# Reading a nanobody interface with a TolC family protein

Target, a TolC family protein: MTSDTLIEEINTAYQRLGTAAEDLARADRELTEHVRRVRLDNAETILEARNERTASLYLDGLLDTEEHRRLEDNRARAELDLQYARREVERLHLIVRLLGTHASEGIGG

Starting binder, a nanobody (VHH): QVQLQESGGGLVQAGGSLRLSCTTSGLVSSIKVVSWFRQAPGEEREFVGAISRKTGITDYADSVKGRFTISRDNAKNTFYLQMNSLKTEDTAVYYCAAFVAPPNNPYRAEHYWGQGTQVTVSS

Computed backbone of the complex, before any changes:
Amino acid sequence: MTSDTLIEEINTAYQRLGTAAEDLARADRELTEHVRRVRLDNAETILEARNERTASLYLDGLLDTEEHRRLEDNRARAELDLQYARREVERLHLIVRLLGTHASEGIGG
Amino acid sequence: QVQLQESGGGLVQAGGSLRLSCTTSGLVSSIKVVSWFRQAPGEEREFVGAISRKTGITDYADSVKGRFTISRDNAKNTFYLQMNSLKTEDTAVYYCAAFVAPPNNPYRAEHYWGQGTQVTVSS
Repeated sequence: MTSDTLIEEINTAYQRLGTAAEDLARADRELTEHVRRVRLDNAETILEARNERTASLYLDGLLDTEEHRRLEDNRARAELDLQYARREVERLHLIVRLLGTHASEGIGG
Repeated sequence: QVQLQESGGGLVQAGGSLRLSCTTSGLVSSIKVVSWFRQAPGEEREFVGAISRKTGITDYADSVKGRFTISRDNAKNTFYLQMNSLKTEDTAVYYCAAFVAPPNNPYRAEHYWGQGTQVTVSS
């Protein structure tokens, strides 16, 4: 592996990490905003029950929808994408450390 | 759109038990939560407990916790309030209410109420 090829892989891994982090932030905001809108639009009805436990039951019932599941799935996928991007950066960081220490050629992989 | 009918009320001695039923009809698949409320003469309506139609998760007012149990029979579209260890303070008209939200529009949720059933607990 040439130094130019390794530098390119590192730059690509960091760009993918940044993109994955932005995607997760967007997915989280979309899900949070959806829940906030449902809560606010139903505030009088939800609070009619007079306590937080019953309000939670009402909210959970309102969020039992395909739209909410889609938003949850989108955030979950974005979380997995971020985990993968982090692992790629960590793997390349280890390779750089091994090359910097002049590790023996017996370190395979 | 959703109709509810309570039954099972009556006169019972303190320490006794009574089972109320709430039969639902109409767009029953849109019911998300069924709640029980009660109202004694001259008092405001008081929350008793609630159950999620889909999950069966329940919640109760502190005044009835441990004595009252809410359950459901999804095949009969019926919800139950089992009242044990009844006290004279439990005397009231009991109402069931359904919290309804269309699957495609959670922003249009509404409550539908039954007519109530009288429970009288004598000492």

The site is mostly helical, with target Leu57, Tyr58 and Leu62 offering hydrophobic surface among charged residues such as Asp41, Glu48, Arg53 and Asp64. Numbering runs sequentially along each chain and follows no antibody scheme.

All structures and outcomes here are computed, not measured. Each round tests a swap in the binder against the reference, the best design so far.

## Round 1

Q: What follows from changing asparagine 104 to aspartate in CDR3?

A: The swap is predicted to be harmless, and the reference stays. Neither residue holds a steady target contact. Elsewhere, binder Asp59 trades its salt bridge with target Arg53 for a hydrogen bond to target Asn51.

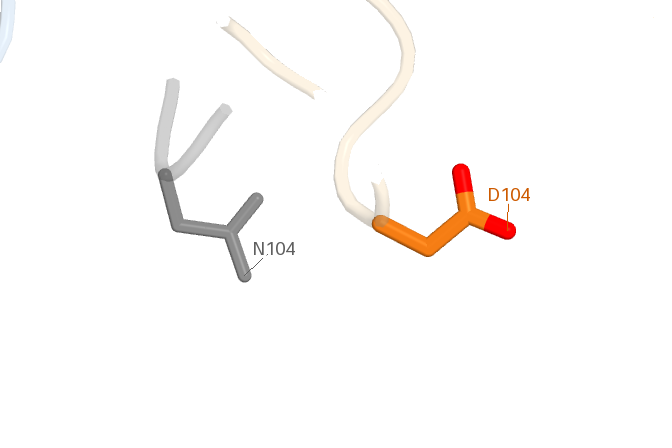
Asparagine 104 to aspartate, with the old side chain gray and the new orange; target residues, blue in other close-ups, are too distant to appear. Only one of the repeated predictions is pictured each time, with dashes for its possible hydrogen bonds; the text goes by what most predictions agree on, which may be fewer bonds.

## Round 2

Q: How does lysine 32 to serine in CDR1 fare?

A: It is a predicted loss. Lys32 rests against target Gly61, which a short serine may be unable to reach. The variant cannot be placed confidently, so its contacts are unknown.

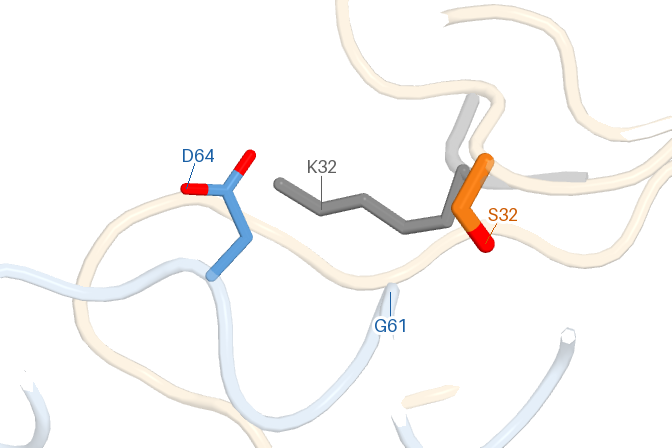
Lysine 32 to serine, with target Gly61 and Asp64.

## Round 3

Q: What does aspartate 59 to threonine do in CDR2?

A: The calculation favors it, making this the new reference. Thr59 still lies against target Arg53 but gives up aspartate's salt bridge to it and a hydrogen bond to the target Thr54 backbone. A neutral residue may be easier to bury here, though the contacts alone do not explain the gain.

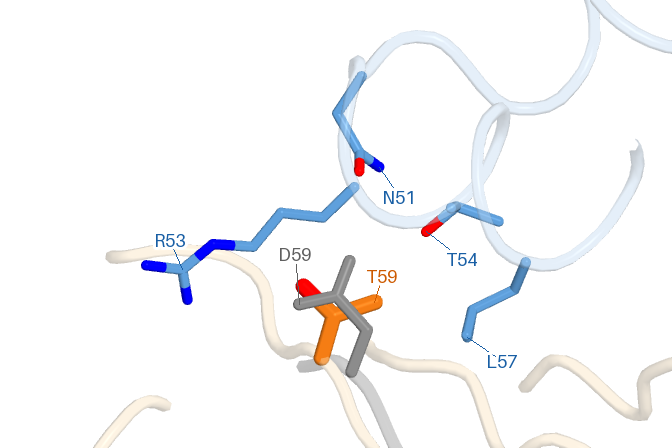
Aspartate 59 to threonine, with target Asn51, Arg53, Thr54 and Leu57.

## Round 4

Q: What about histidine 111 to proline in CDR3?

A: This is computed to be unfavorable. His111 touches target Thr45 and hydrogen-bonds to target Glu48 and Tyr58. Proline, with no polar side-chain group, makes no lasting contact, and new contacts elsewhere apparently fail to compensate.

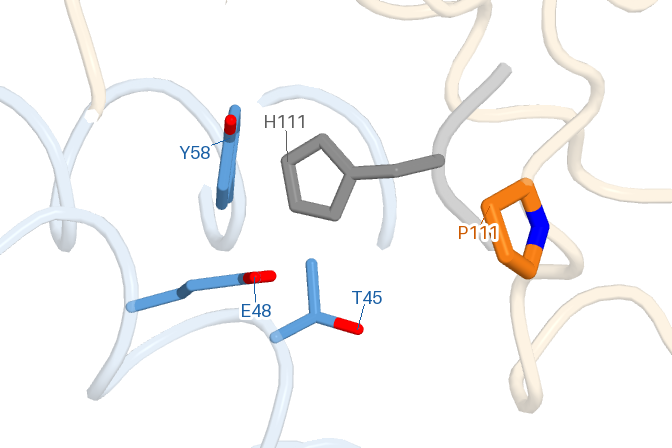
Histidine 111 to proline, with target Thr45, Glu48 and Tyr58.

## Round 5

Q: With binder Thr59 in place, how does lysine 32 to serine fare?

A: The predicted loss is now large. Again, a design with lysine against target Gly61 gives way to one with no reliable pose, suggesting that the long side chain matters in both backgrounds.

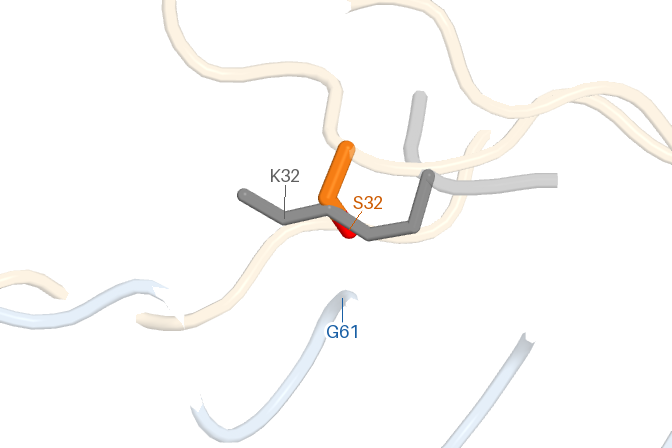
Lysine 32 to serine, with target Gly61.

## Round 6

Q: What comes of serine 35 to aspartate in CDR1?

A: It is computed to be neutral and is not kept. Serine only grazes target Thr54 and Tyr58, whereas aspartate packs against Tyr58 and hydrogen-bonds to it. Binder His111 loses contact with target Thr45, possibly offsetting that bond.

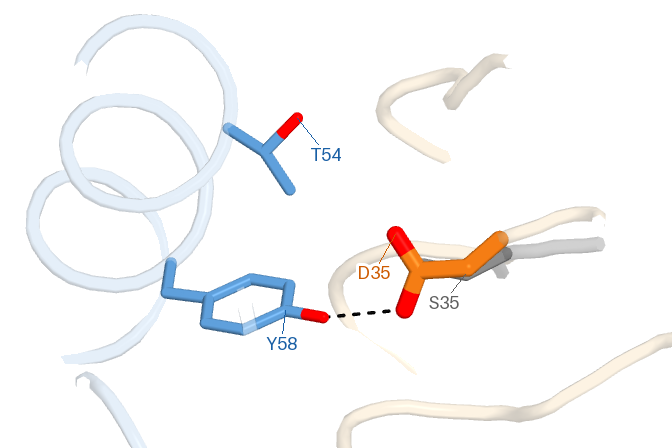
Serine 35 to aspartate, with target Thr54 and Tyr58.

## Round 7

Q: How does the design respond to phenylalanine 99 to tyrosine in CDR3?

A: The calculation strongly disfavors it. Phe99 sits against target Thr45, Tyr58 and Leu62, while the variant has no dependable placement. The added hydroxyl may fit poorly in this largely nonpolar patch.

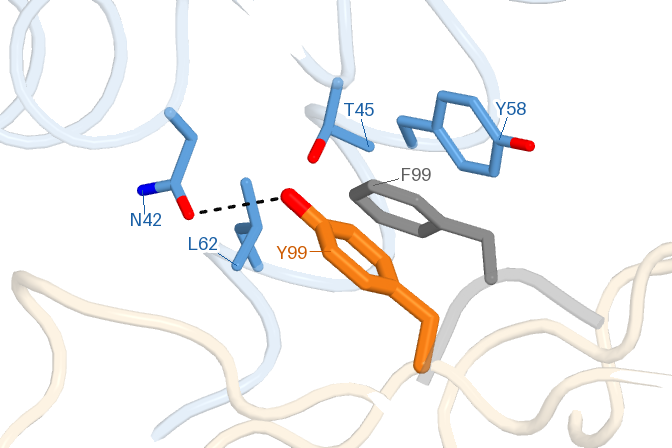
Phenylalanine 99 to tyrosine, with target Asn42, Thr45, Tyr58 and Leu62.

## Round 8

Q: What is the effect of alanine 109 to glycine in CDR3?

A: It is a predicted gain and joins Thr59 in the reference. Glycine keeps the backbone hydrogen bond to target Asn42 but drops alanine's contacts with target Thr45. Binder Ser35, Ser52 and Thr58 gain contacts with target Tyr58, Leu57 and Arg53 respectively, while binder His111 loses its hydrogen bonds. Glycine's flexibility may let the interface resettle.

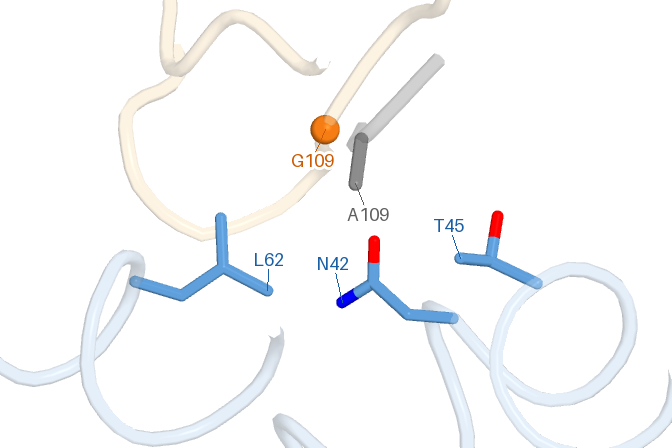
Alanine 109 to glycine, with target Asn42, Thr45 and Leu62.

## Round 9

Q: Where does tyrosine 107 to phenylalanine in CDR3 lead?

A: The swap is predicted to be harmful. Tyr107 hydrogen-bonds to target His34, Thr65 and Glu67 and leans on target Val38 and Leu62. Phenylalanine loses those side-chain bonds and packs against target His34 and Arg37, so the hydroxyl probably positions the ring.

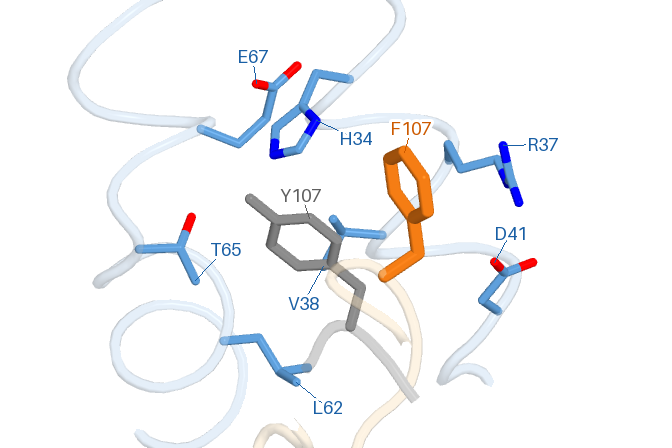
Tyrosine 107 to phenylalanine, with target residues including His34, Arg37, Thr65 and Glu67.

## Round 10

Q: What happens with serine 52 to arginine in CDR2?

A: A large predicted loss results. Ser52 touches target Leu57, where a long, charged side chain may lack room. The variant's pose is too uncertain to confirm this.

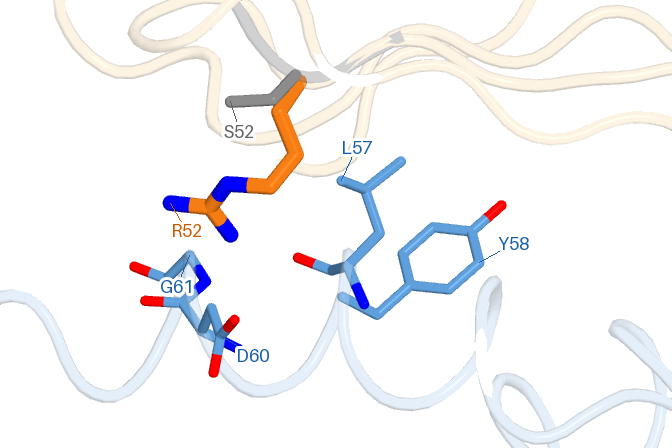
Serine 52 to arginine, overlaid on the earlier pose beside target Leu57, Tyr58, Asp60 and Gly61.

## Round 11

Q: How does tyrosine 107 to isoleucine compare with the reference?

A: It is disfavored by the calculation. Isoleucine retains only the packing against target Val38 and the backbone bond to target Asn42, and binder Arg108 lets go of target Asp41. Hydrophobicity alone seems insufficient here.

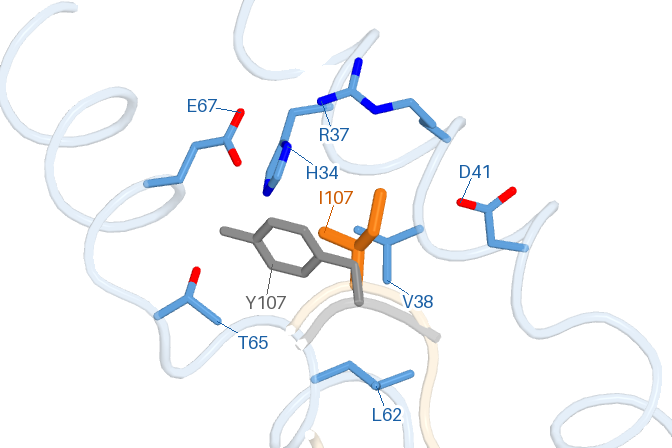
Tyrosine 107 to isoleucine, with target residues including His34, Val38, Thr65 and Glu67.

## Round 12

Q: What follows from threonine 59 to serine?

A: The swap is predicted to be harmless, though Thr59 stays. Both residues touch target Arg53 and Thr54 and, in this background, hydrogen-bond to Thr54. Threonine's methyl group therefore looks dispensable.

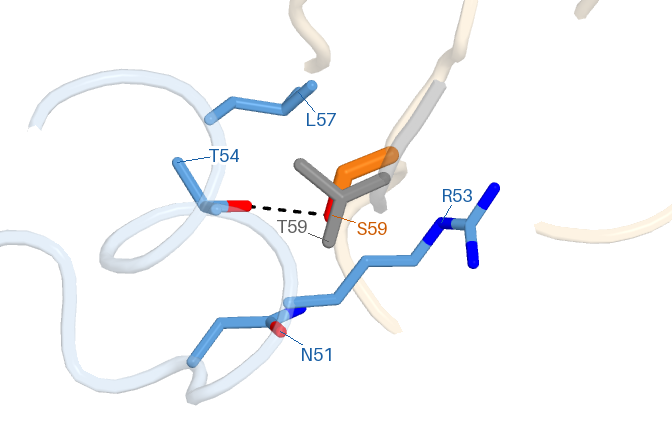
Threonine 59 to serine, with target Asn51, Arg53, Thr54 and Leu57.

## Round 13

Q: What does phenylalanine 99 to histidine do?

A: It is computed to be highly unfavorable. The binder adopts a different pose, in which His99 has no steady target partner. The smaller, more polar ring probably cannot replace phenylalanine against target Thr45, Tyr58 and Leu62.

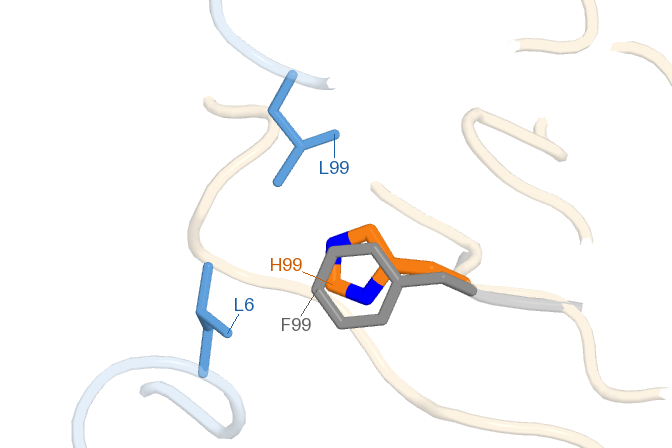
Phenylalanine 99 to histidine, with the old binder overlaid on the new pose near target Leu6 and Leu99.

## Round 14

Q: How does alanine 50 to valine in CDR2 fare?

A: No real change is predicted, so the reference stands. Alanine skims target Leu57, and valine adds only glancing contact with target Thr54 and Tyr58. Gains and losses elsewhere appear to balance.

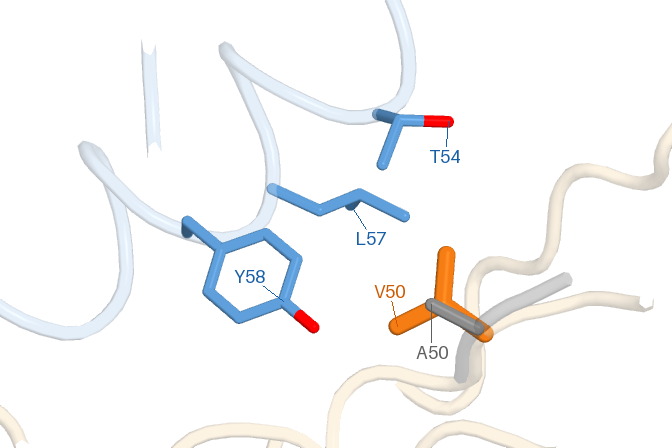
Alanine 50 to valine, with target Thr54, Leu57 and Tyr58.

## Round 15

Q: What comes of arginine 108 to aspartate in CDR3?

A: This is predicted to be very harmful. Arg108 forms a salt bridge with target Asp41, and the variant yields no trustworthy pose. Repulsion between the two aspartates is a plausible cause.

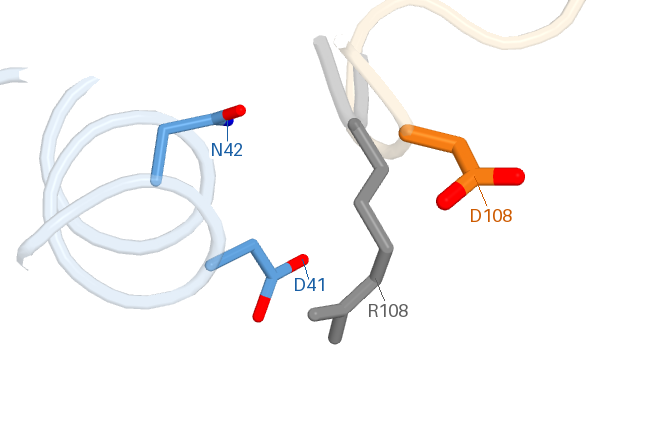
Arginine 108 to aspartate, with target Asp41 and Asn42.

## Round 16

Q: What about proline 102 to tyrosine in CDR3?

A: It is predicted to be helpful and enters the reference. Neither residue steadily touches the target, so any effect is probably indirect, perhaps through loop shape. Binder Phe47, Tyr60 and Tyr107 gain contacts with target Ala49, Asn51 and Leu63 respectively, while the losses include binder Arg108's salt bridge.

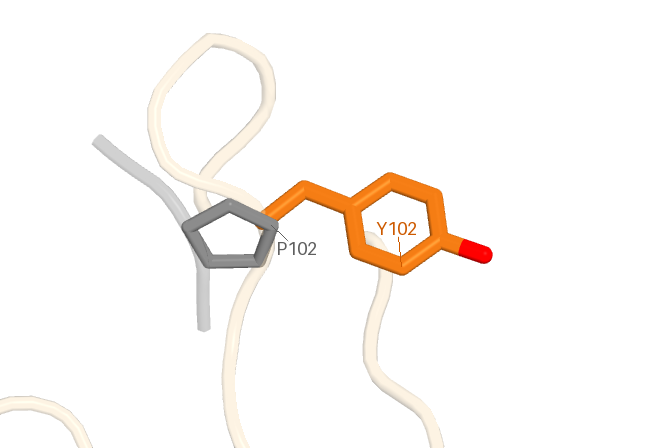
Proline 102 to tyrosine, with no target residue near enough to draw.

## Round 17

Q: What is the effect of phenylalanine 99 to arginine?

A: The predicted loss is large, and the variant cannot be positioned with confidence. Like tyrosine and histidine, arginine is more polar than phenylalanine, which likely suits the patch at target Thr45, Tyr58 and Leu62 poorly.

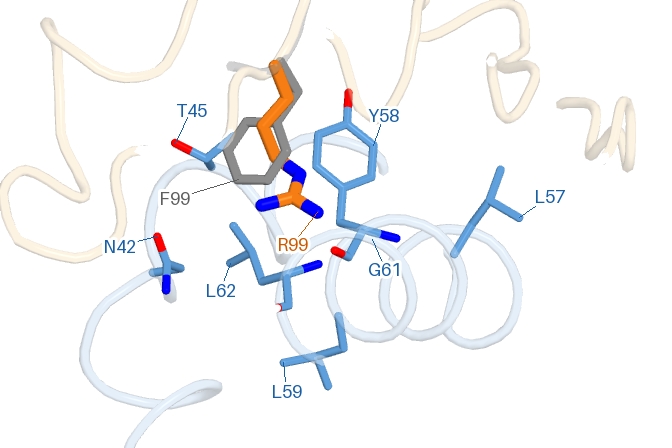
Phenylalanine 99 to arginine, overlaid on the earlier pose near target Thr45, Tyr58 and Leu62.

## Round 18

Q: How does the design respond to tyrosine 107 to histidine?

A: The calculation disfavors it. Histidine keeps contact with target Val38 and the backbone bond to target Asn42, but loses the wider packing and the bonds to target Thr65 and Glu67. It can hydrogen-bond, yet probably lacks tyrosine's reach.

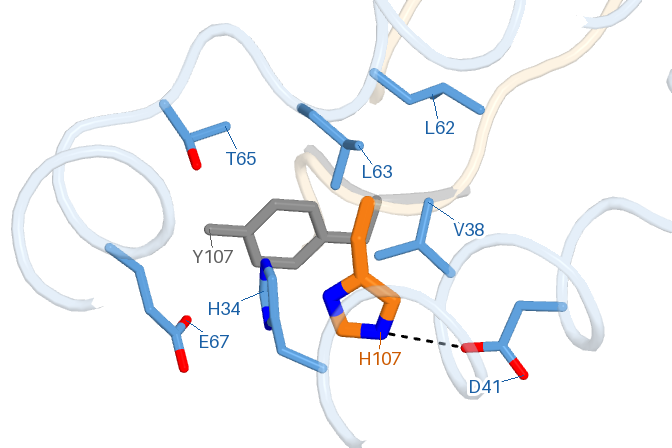
Tyrosine 107 to histidine, with target residues including Val38, Leu63, Thr65 and Glu67.

## What this target wants

The best design combines aspartate 59 to threonine, alanine 109 to glycine and proline 102 to tyrosine. It is a large predicted gain over the start, with a moderately confident modelled interface.

Final sequence: QVQLQESGGGLVQAGGSLRLSCTTSGLVSSIKVVSWFRQAPGEEREFVGAISRKTGITTYADSVKGRFTISRDNAKNTFYLQMNSLKTEDTAVYYCAAFVAYPNNPYRGEHYWGQGTQVTVSS

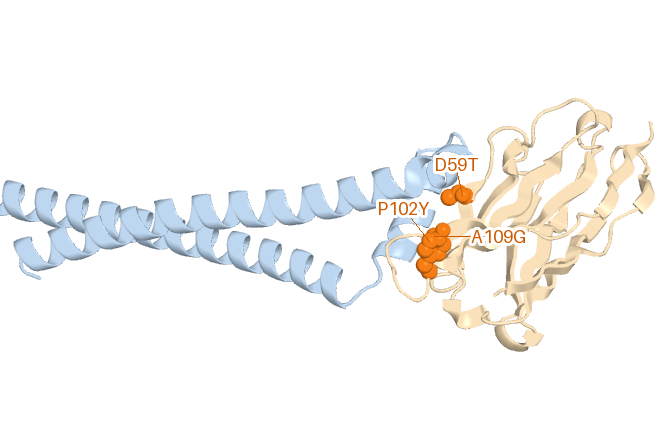
The final complex, with the target pale blue, the binder pale orange and the changed side chains as orange spheres.

The predictions favor two aromatic anchors in the binder's CDR3: a nonpolar Phe99 against target Thr45, Tyr58 and Leu62, and Tyr107, whose hydroxyl reaches target Thr65 and Glu67. Every replacement tried at either is disfavored. In support, they favor binder Lys32 against target Gly61, Arg108 beside target Asp41, and His111 against target Thr45 and Tyr58.

Elsewhere on the binder, they favor a small, neutral hydroxyl side chain at 59, glycine at 109, and tyrosine over proline at 102. The swaps tried at 35, 50 and 104 make little computed difference. The predictions argue against added polarity at 99, serine at 32, a bulky arginine at 52, an acidic aspartate at 108 and proline at 111.